The binder covers a loop and two helical stretches on the surface of its target, a DUF327 domain-containing protein from Bacillota. It is an 81-residue minibinder that meets this surface with two helices of its own.

Target sequence: MERVRLITGLTRIATTGHGERATPATRVPFREQLARSHAMQFNERIDRALQEIDELGRRLTESLSQHDLQLYREAIGRLFRDLTHHMMEVRQNLEWDSYAWEQRTMVTIQRVDQRLEELARMVLEQEQDRLAILAAVDEIRGLLLDVRM

Starting binder sequence: SELLEIRRSLLKRSKEGDEVLEKYEPDFEAAYKKFKDKNSPEAKLLKENMEEYEREYEEWKKEQEEKLKKVEKKIKEEEEQ

Predicted starting complex, target first:
Amino acid sequence: MERVRLITGLTRIATTGHGERATPATRVPFREQLARSHAMQFNERIDRALQEIDELGRRLTESLSQHDLQLYREAIGRLFRDLTHHMMEVRQNLEWDSYAWEQRTMVTIQRVDQRLEELARMVLEQEQDRLAILAAVDEIRGLLLDVRM
Amino acid sequence: SELLEIRRSLLKRSKEGDEVLEKYEPDFEAAYKKFKDKNSPEAKLLKENMEEYEREYEEWKKEQEEKLKKVEKKIKEEEEQ
């Protein structure tokens, strides 16, 4: 609260820009504030899923096992189902700003699926390339950061 | 079913809107309380902004209730088939 400065006249200055909402002294429409709150809650869910995927990716790069590959793929699969379900929810509420996120997310899913198939082949090889597997997991991690709203 | 998922989404969104308003009201009260002169232009503007925000919420809430009514009617019709 003390970080928001009220300016008399026609101009207002809001000091918040992250997870905080504008104060009552700064005029933000209810619908805009609701959209921001919704995106924050979705991103918290996504961040938890990404943390799980990151942990399983580290396990996979250490073990190089088919079991850890399966766990890693399953965690990404759960994230993808959540993303698809959320796209349906966003369409139900139809907000123009969601198109960029939807397009980005569809591209990300396609790219991650392709890289996962490459990763699976690397794990199944007789002579496994640990550096290539690490690079693939790291690339998938980087791609998945794009699904945040 | 698809209709049940839509109903769940609408209920979740309605709850999210209620929570947004609930966060906003205490911040308004704290800011408004700081004005020594409640008749100053600044205090009046703050109060007008709160009232407009509440009207926007009420309009939005009515829309959500109408959407929910339509979905629940369709669910009931499918159950009778």

All structures and effects on binding described here come from computer modelling, not from experiment. Each design adds mutations to the template, the best binder so far, and is compared with it.

## Design 1

What do E16S, L45E and Y53W do to the starting binder?

Prediction: They weaken binding and are not kept. S16 loses the glutamate's hydrogen bond to target H38. W53 still rests against target P29 and F30, but hydrogen-bonds to the V28 backbone instead of Q33. As the binder shifts, E45 forms a salt bridge with target R27 while binder E52 and E56 lose theirs, possibly a poor exchange.

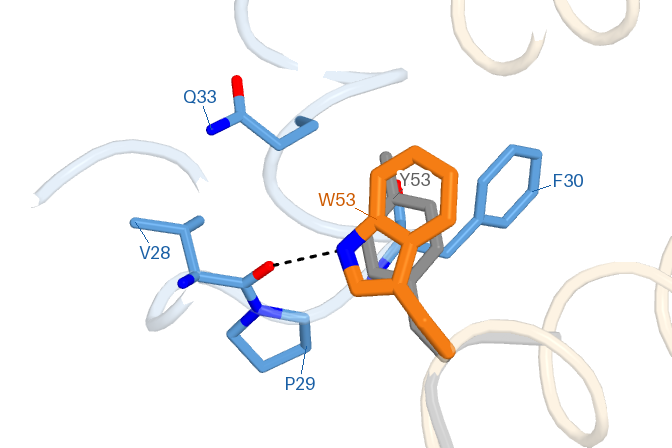
Y53W beside target V28, P29, F30 and Q33, with the old binder laid onto the new pose (old side chain gray, new one orange, target residues blue). Only one of the repeated predictions is pictured each time, with dashes for its possible hydrogen bonds; a bond that most other predictions lack is treated as absent in the text.

## Design 2

How does the complex respond to G17F and E63D?

Prediction: It is greatly destabilized, with no reliable pose, so the template stays. Binder G17 lies just beside target F30 and L34, where a ring may not fit. The shorter D63 might also miss the salt bridge E63 makes with target R31.

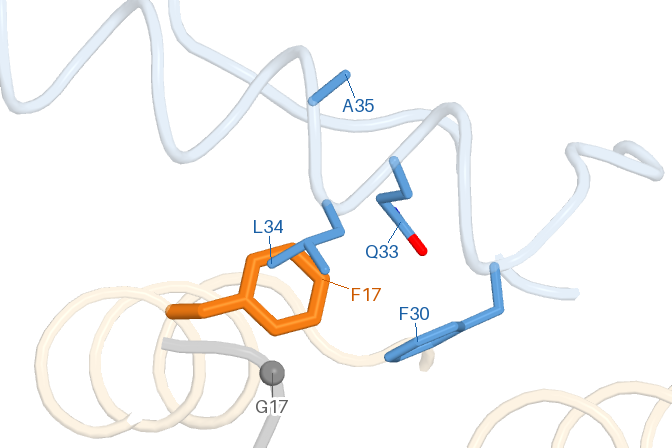
G17F laid onto the template's pose, with target F30, Q33, L34 and A35.

## Design 3

What follows from V20L and A31K?

Prediction: Binding stays about the same, and neither is adopted. Leucine lies against the same target residues as valine, F30, Q33 and L34, so this largely hydrophobic patch seems to accept either. Binder position 31 has no lasting contact before or after.

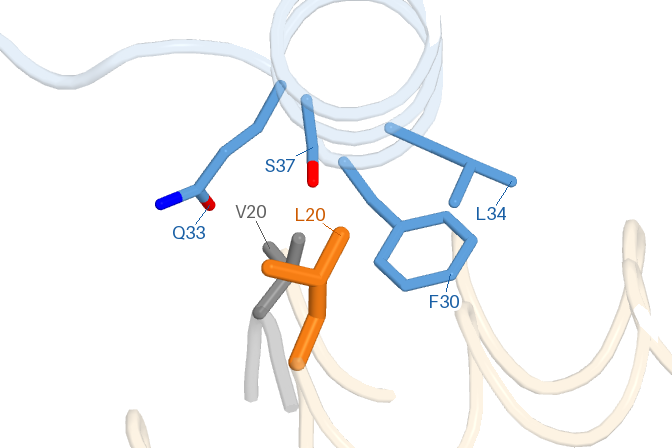
V20L with target F30, Q33, L34 and S37.

## Design 4

What is the effect of E16L, A30E and L45Q?

Prediction: The complex is about as stable as before, and the template is unchanged. L16 trades a hydrogen bond to target H38 for packing along L34, S37, H38 and Q41, and the pose moves. Binder positions 30 and 45 make no consistent contact.

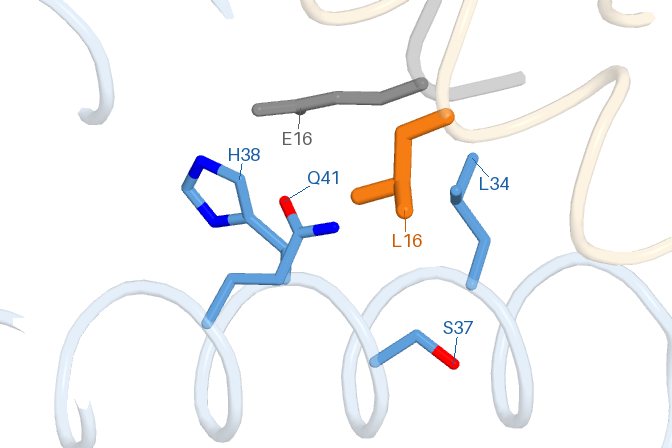
E16L with target L34, S37, H38 and Q41.

## Design 5

How does the binder fare with E19A, Y53Q and E56D?

Prediction: Binding weakens, and the set is dropped. Q53 hydrogen-bonds to the target's V28 backbone but gives up the tyrosine's contacts with P29, F30 and Q33. D56 touches target F30, yet loses both the hydrogen bond to its backbone and the R27 salt bridge. These losses probably matter more than that of binder E19, which only grazes target Q41.

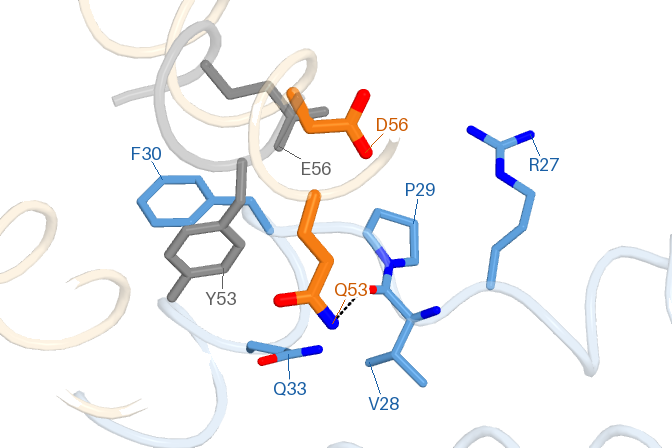
Y53Q and E56D with target R27, V28, P29, F30 and Q33.

## Design 6

What happens with D27N and L45Q?

Prediction: Binding is essentially unaffected, and neither is retained. Both positions lack stable target contacts, yet the binder moves: its Y24 and L46 meet target T26, while its E52 and E56 lose their salt bridges to target R27. Those bridges appear replaceable.

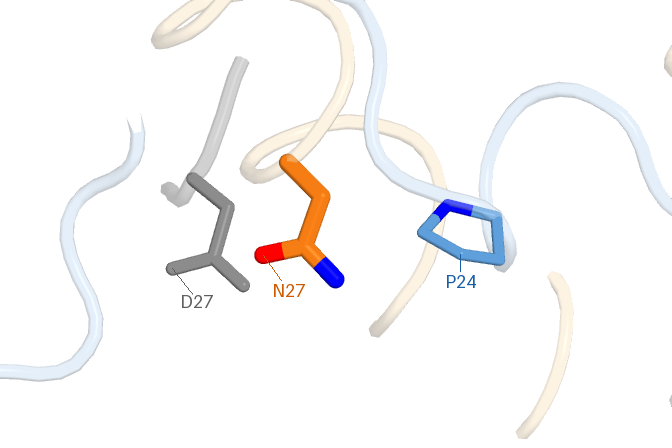
D27N with target P24.

## Design 7

What do E5L, R13M and A31E bring?

Prediction: They strengthen binding, and this design becomes the template. Where R13 lies against target N93, the flexible, nonpolar M13 reaches L34, H38 and W96. L5 settles against target M88, while E31 makes no lasting contact. In the shifted pose, binder K12 pairs with target E89 and binder K67 hydrogen-bonds to the target's Q92 backbone, though binder E52 loses its salt bridge. Added hydrophobic packing plausibly helps, but no mutation is tested alone.

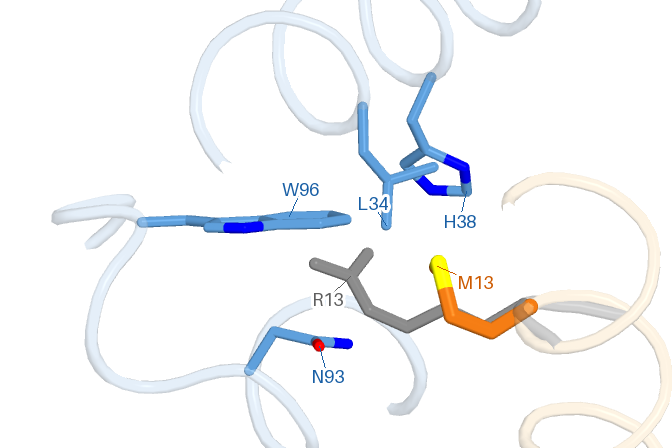
R13M with target L34, H38, N93 and W96, the old binder laid onto the new pose.

## Design 8

Where do E25Q, E29D and E56R lead?

Prediction: Binding weakens sharply and no dependable pose emerges, so all are discarded. Binder E25 and E29 only brush the target, whereas E56 accepts a hydrogen bond from the target's F30 backbone. Arginine cannot do that, and it brings positive charge near target R27 and R31, making it the likeliest cause.

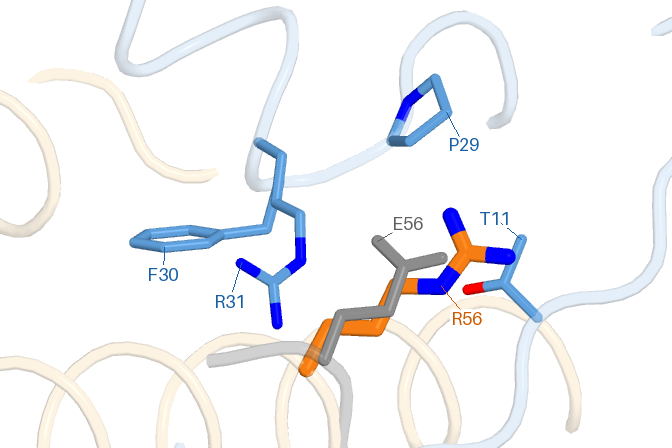
E56R laid onto the template's pose, with target T11, P29, F30 and R31.

## Design 9

What comes of L10H, E25D and E54K?

Prediction: The complex is stabilized, and all three enter the template. H10 rests against target Q92, which leucine hardly reaches, and its polar ring may suit that amide. D25 and K54 lose the faint contacts their predecessors have near the target's N-terminus. The pose shifts and binder Y53 lets go of target Q33, so the contacts explain the gain only partly.

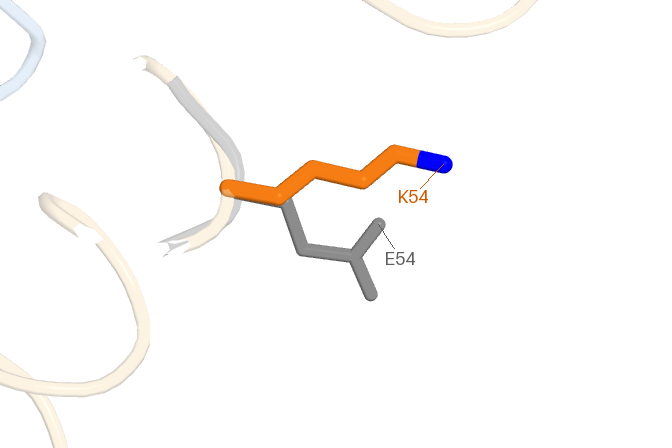
E54K, with the old binder laid onto the new pose and no target residue near enough to draw.

## Design 10

How do E16L and L21F affect this template?

Prediction: Together they strengthen binding and are carried forward. L16 again lines target L34, S37, H38 and Q41, and it removes a negative charge that now sits near target E89. F21, like the leucine before it, only skims target F30. Binder S9 and H10 gain hydrogen bonds to target N93, while binder M13 leaves W96. Since E16L brings no net gain in design 4, the benefit may depend on the changed template or on the accompanying mutations.

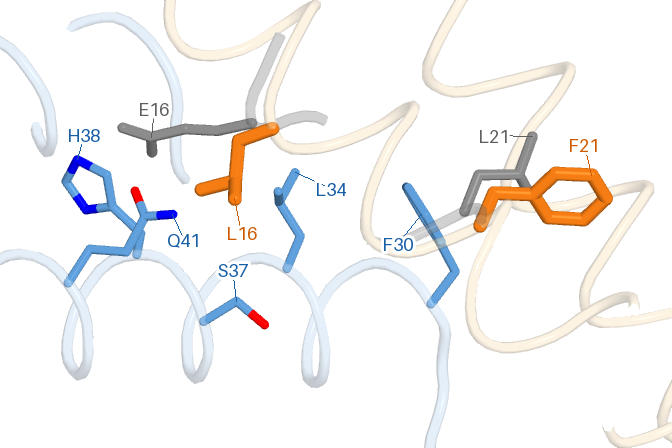
E16L and L21F with target F30, L34, S37, H38 and Q41.

## Design 11

What results from I6D, S9H and E59I?

Prediction: The complex is strongly destabilized, and the template stands. The charged D6 loses isoleucine's packing against target M88 and Q92. The bulkier H9 hydrogen-bonds to target Q92 instead of N93, and binder H10, K12 and M13 all lose contacts. Position 59 stays marginal, so disruption along the binder's first helix is the probable cause.

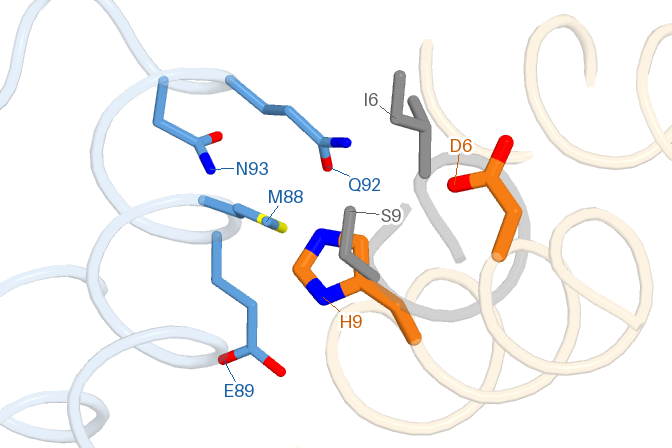
S9H and I6D with target M88, E89, Q92 and N93.

## Design 12

What do D27N, Y53R and K54E do together?

Prediction: They weaken binding greatly and are left behind. R53 scarcely meets the target, whereas tyrosine lies against P29 and F30. The binder shifts, and its S9, H10 and K12 lose packing too. Positions 27 and 54 make no firm contact, so a positive charge near the target's arginine-bearing loop is a reasonable suspect.

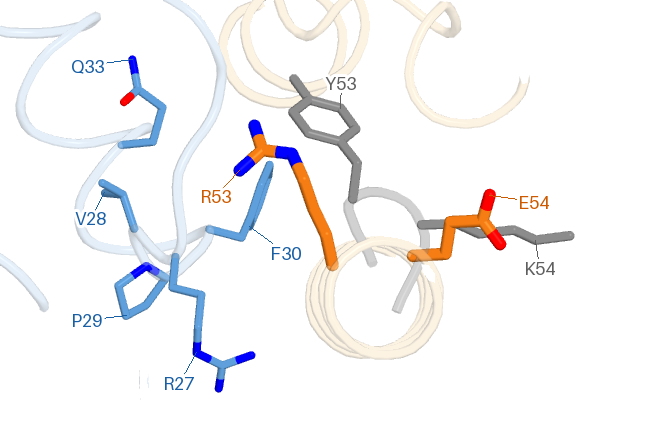
Y53R and K54E with target R27, V28, P29, F30 and Q33.

## Design 13

What is the outcome of L5E, K23Q and W60F?

Prediction: Binding holds roughly level, and the template remains. F60 covers target F30, R31 and L34 as tryptophan does, so a smaller ring seems sufficient. Binder position 23 is out of contact, and position 5 now only grazes target H85 and M88, suggesting that its leucine contributes little here.

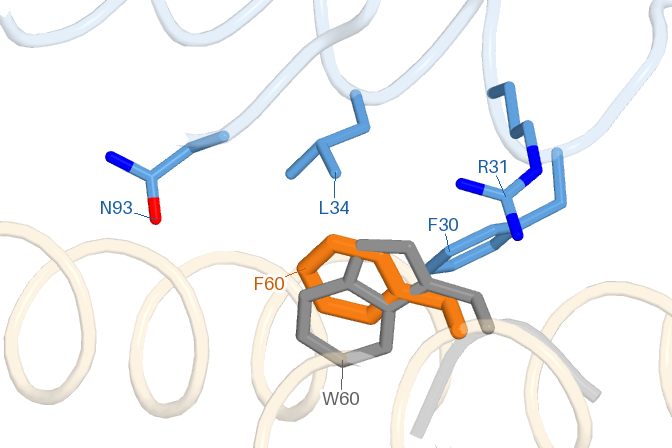
W60F with target F30, R31, L34 and N93.

## Design 14

How does the binder respond to N49V, E56K and E59D?

Prediction: Its binding is far weaker, with no trustworthy pose, and the mutations are rejected. In the template, N49 leans on target R27, while E56 pairs with that arginine and hydrogen-bonds to the F30 backbone. Lysine can replace neither E56 interaction. This echoes design 8, although the other mutations may contribute.

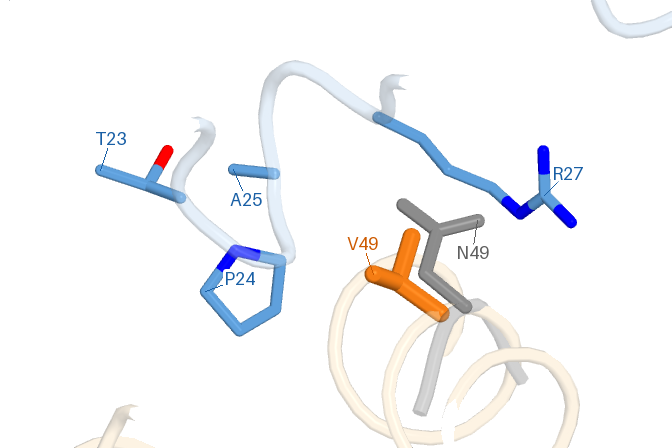
N49V laid onto the template's pose, with target T23, P24, A25 and R27.

## Design 15

What changes with L46Y and E52K?

Prediction: The pair destabilizes the complex and is not kept. Y46 gains contact with target P24, but K52 loses the glutamate's salt bridge to R27. Binder N49 and E56 also leave that arginine, with E56 moving toward target R31. Because design 6 tolerates losing these bridges, repulsion from the lysine may be the added cost.

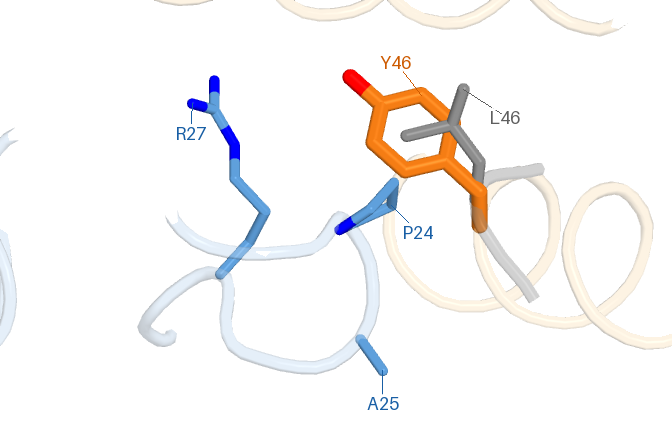
L46Y with target P24, A25 and R27.

## Design 16

What happens when Y53N accompanies W60F?

Prediction: Stability barely changes, so the template stays. N53 keeps contact with target P29 and F30 and adds a hydrogen bond to the F30 backbone. F60 holds target F30 and L34 but not R31. New contacts from binder F21, Y24 and E56 may offset lost ones with target R27. Position 53 apparently can do without a ring.

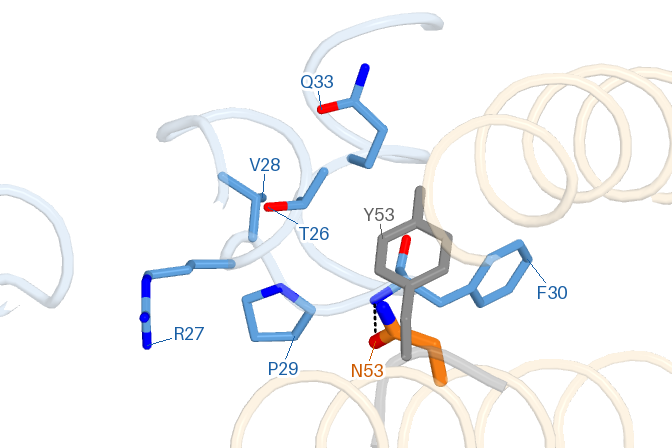
Y53N with target T26, R27, V28, P29, F30 and Q33.

## Design 17

What do I6V, L46I and R55V do?

Prediction: They leave binding much as it is and are not adopted. The shorter V6 keeps target Q92 but loses M88, at no evident cost. Binder positions 46 and 55 have no regular target contact.

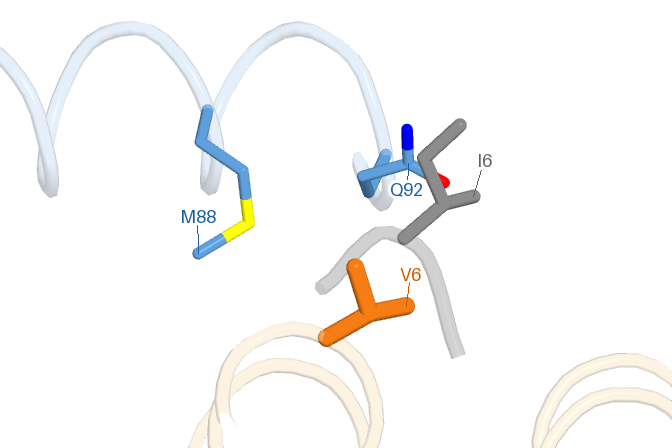
I6V with target M88 and Q92.

## Design 18

How does the complex fare with L16H, G17W and N49L?

Prediction: It is severely destabilized, no credible pose is found, and the template is retained. The mutations replace the leucine lining target L34, S37, H38 and Q41, the glycine beside F30 and L34, and the asparagine against R27. As in design 2, a ring at binder position 17 may crowd the interface, though neither design isolates it.

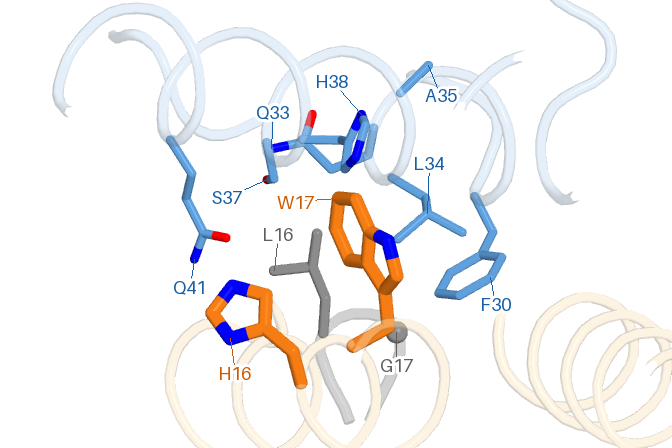
L16H and G17W laid onto the template's pose, with target F30, Q33, L34, A35, S37, H38 and Q41.

## The overall best

Design 10 is the best, carrying E5L, L10H, R13M, E16L, L21F, E25D, A31E and E54K. It is predicted to bind far more strongly than the starting binder, with a confidently modelled interface.

Final binder sequence: SELLLIRRSHLKMSKLGDEVFEKYDPDFEAEYKKFKDKNSPEAKLLKENMEEYKREYEEWKKEQEEKLKKVEKKIKEEEEQ

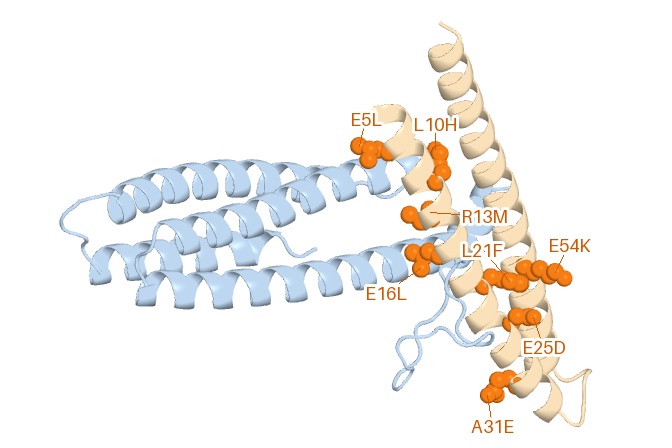
The whole final complex, with the target pale blue, the binder pale orange and side chains that differ from the start as orange spheres.

## What this target wants

The predictions favor nonpolar cover for the target helix from F30 to Q41: methionine at binder position 13, leucine at 16, valine or leucine at 20, tyrosine at 57, and tryptophan or phenylalanine at 60. Against target M88, E89, Q92 and N93, they favor isoleucine or valine at binder position 6, serine and histidine for hydrogen bonds at 9 and 10, and lysine at 12.

Near target R27 and R31, the favored binders keep glutamates at 52, 56 and 63, with tyrosine or asparagine at 53 against target P29 and F30. Although these lessons come from combined mutations, the predictions argue against positive charge at binder positions 52, 53 and 56, large rings in place of G17, and aspartate at 6 together with histidine at 9.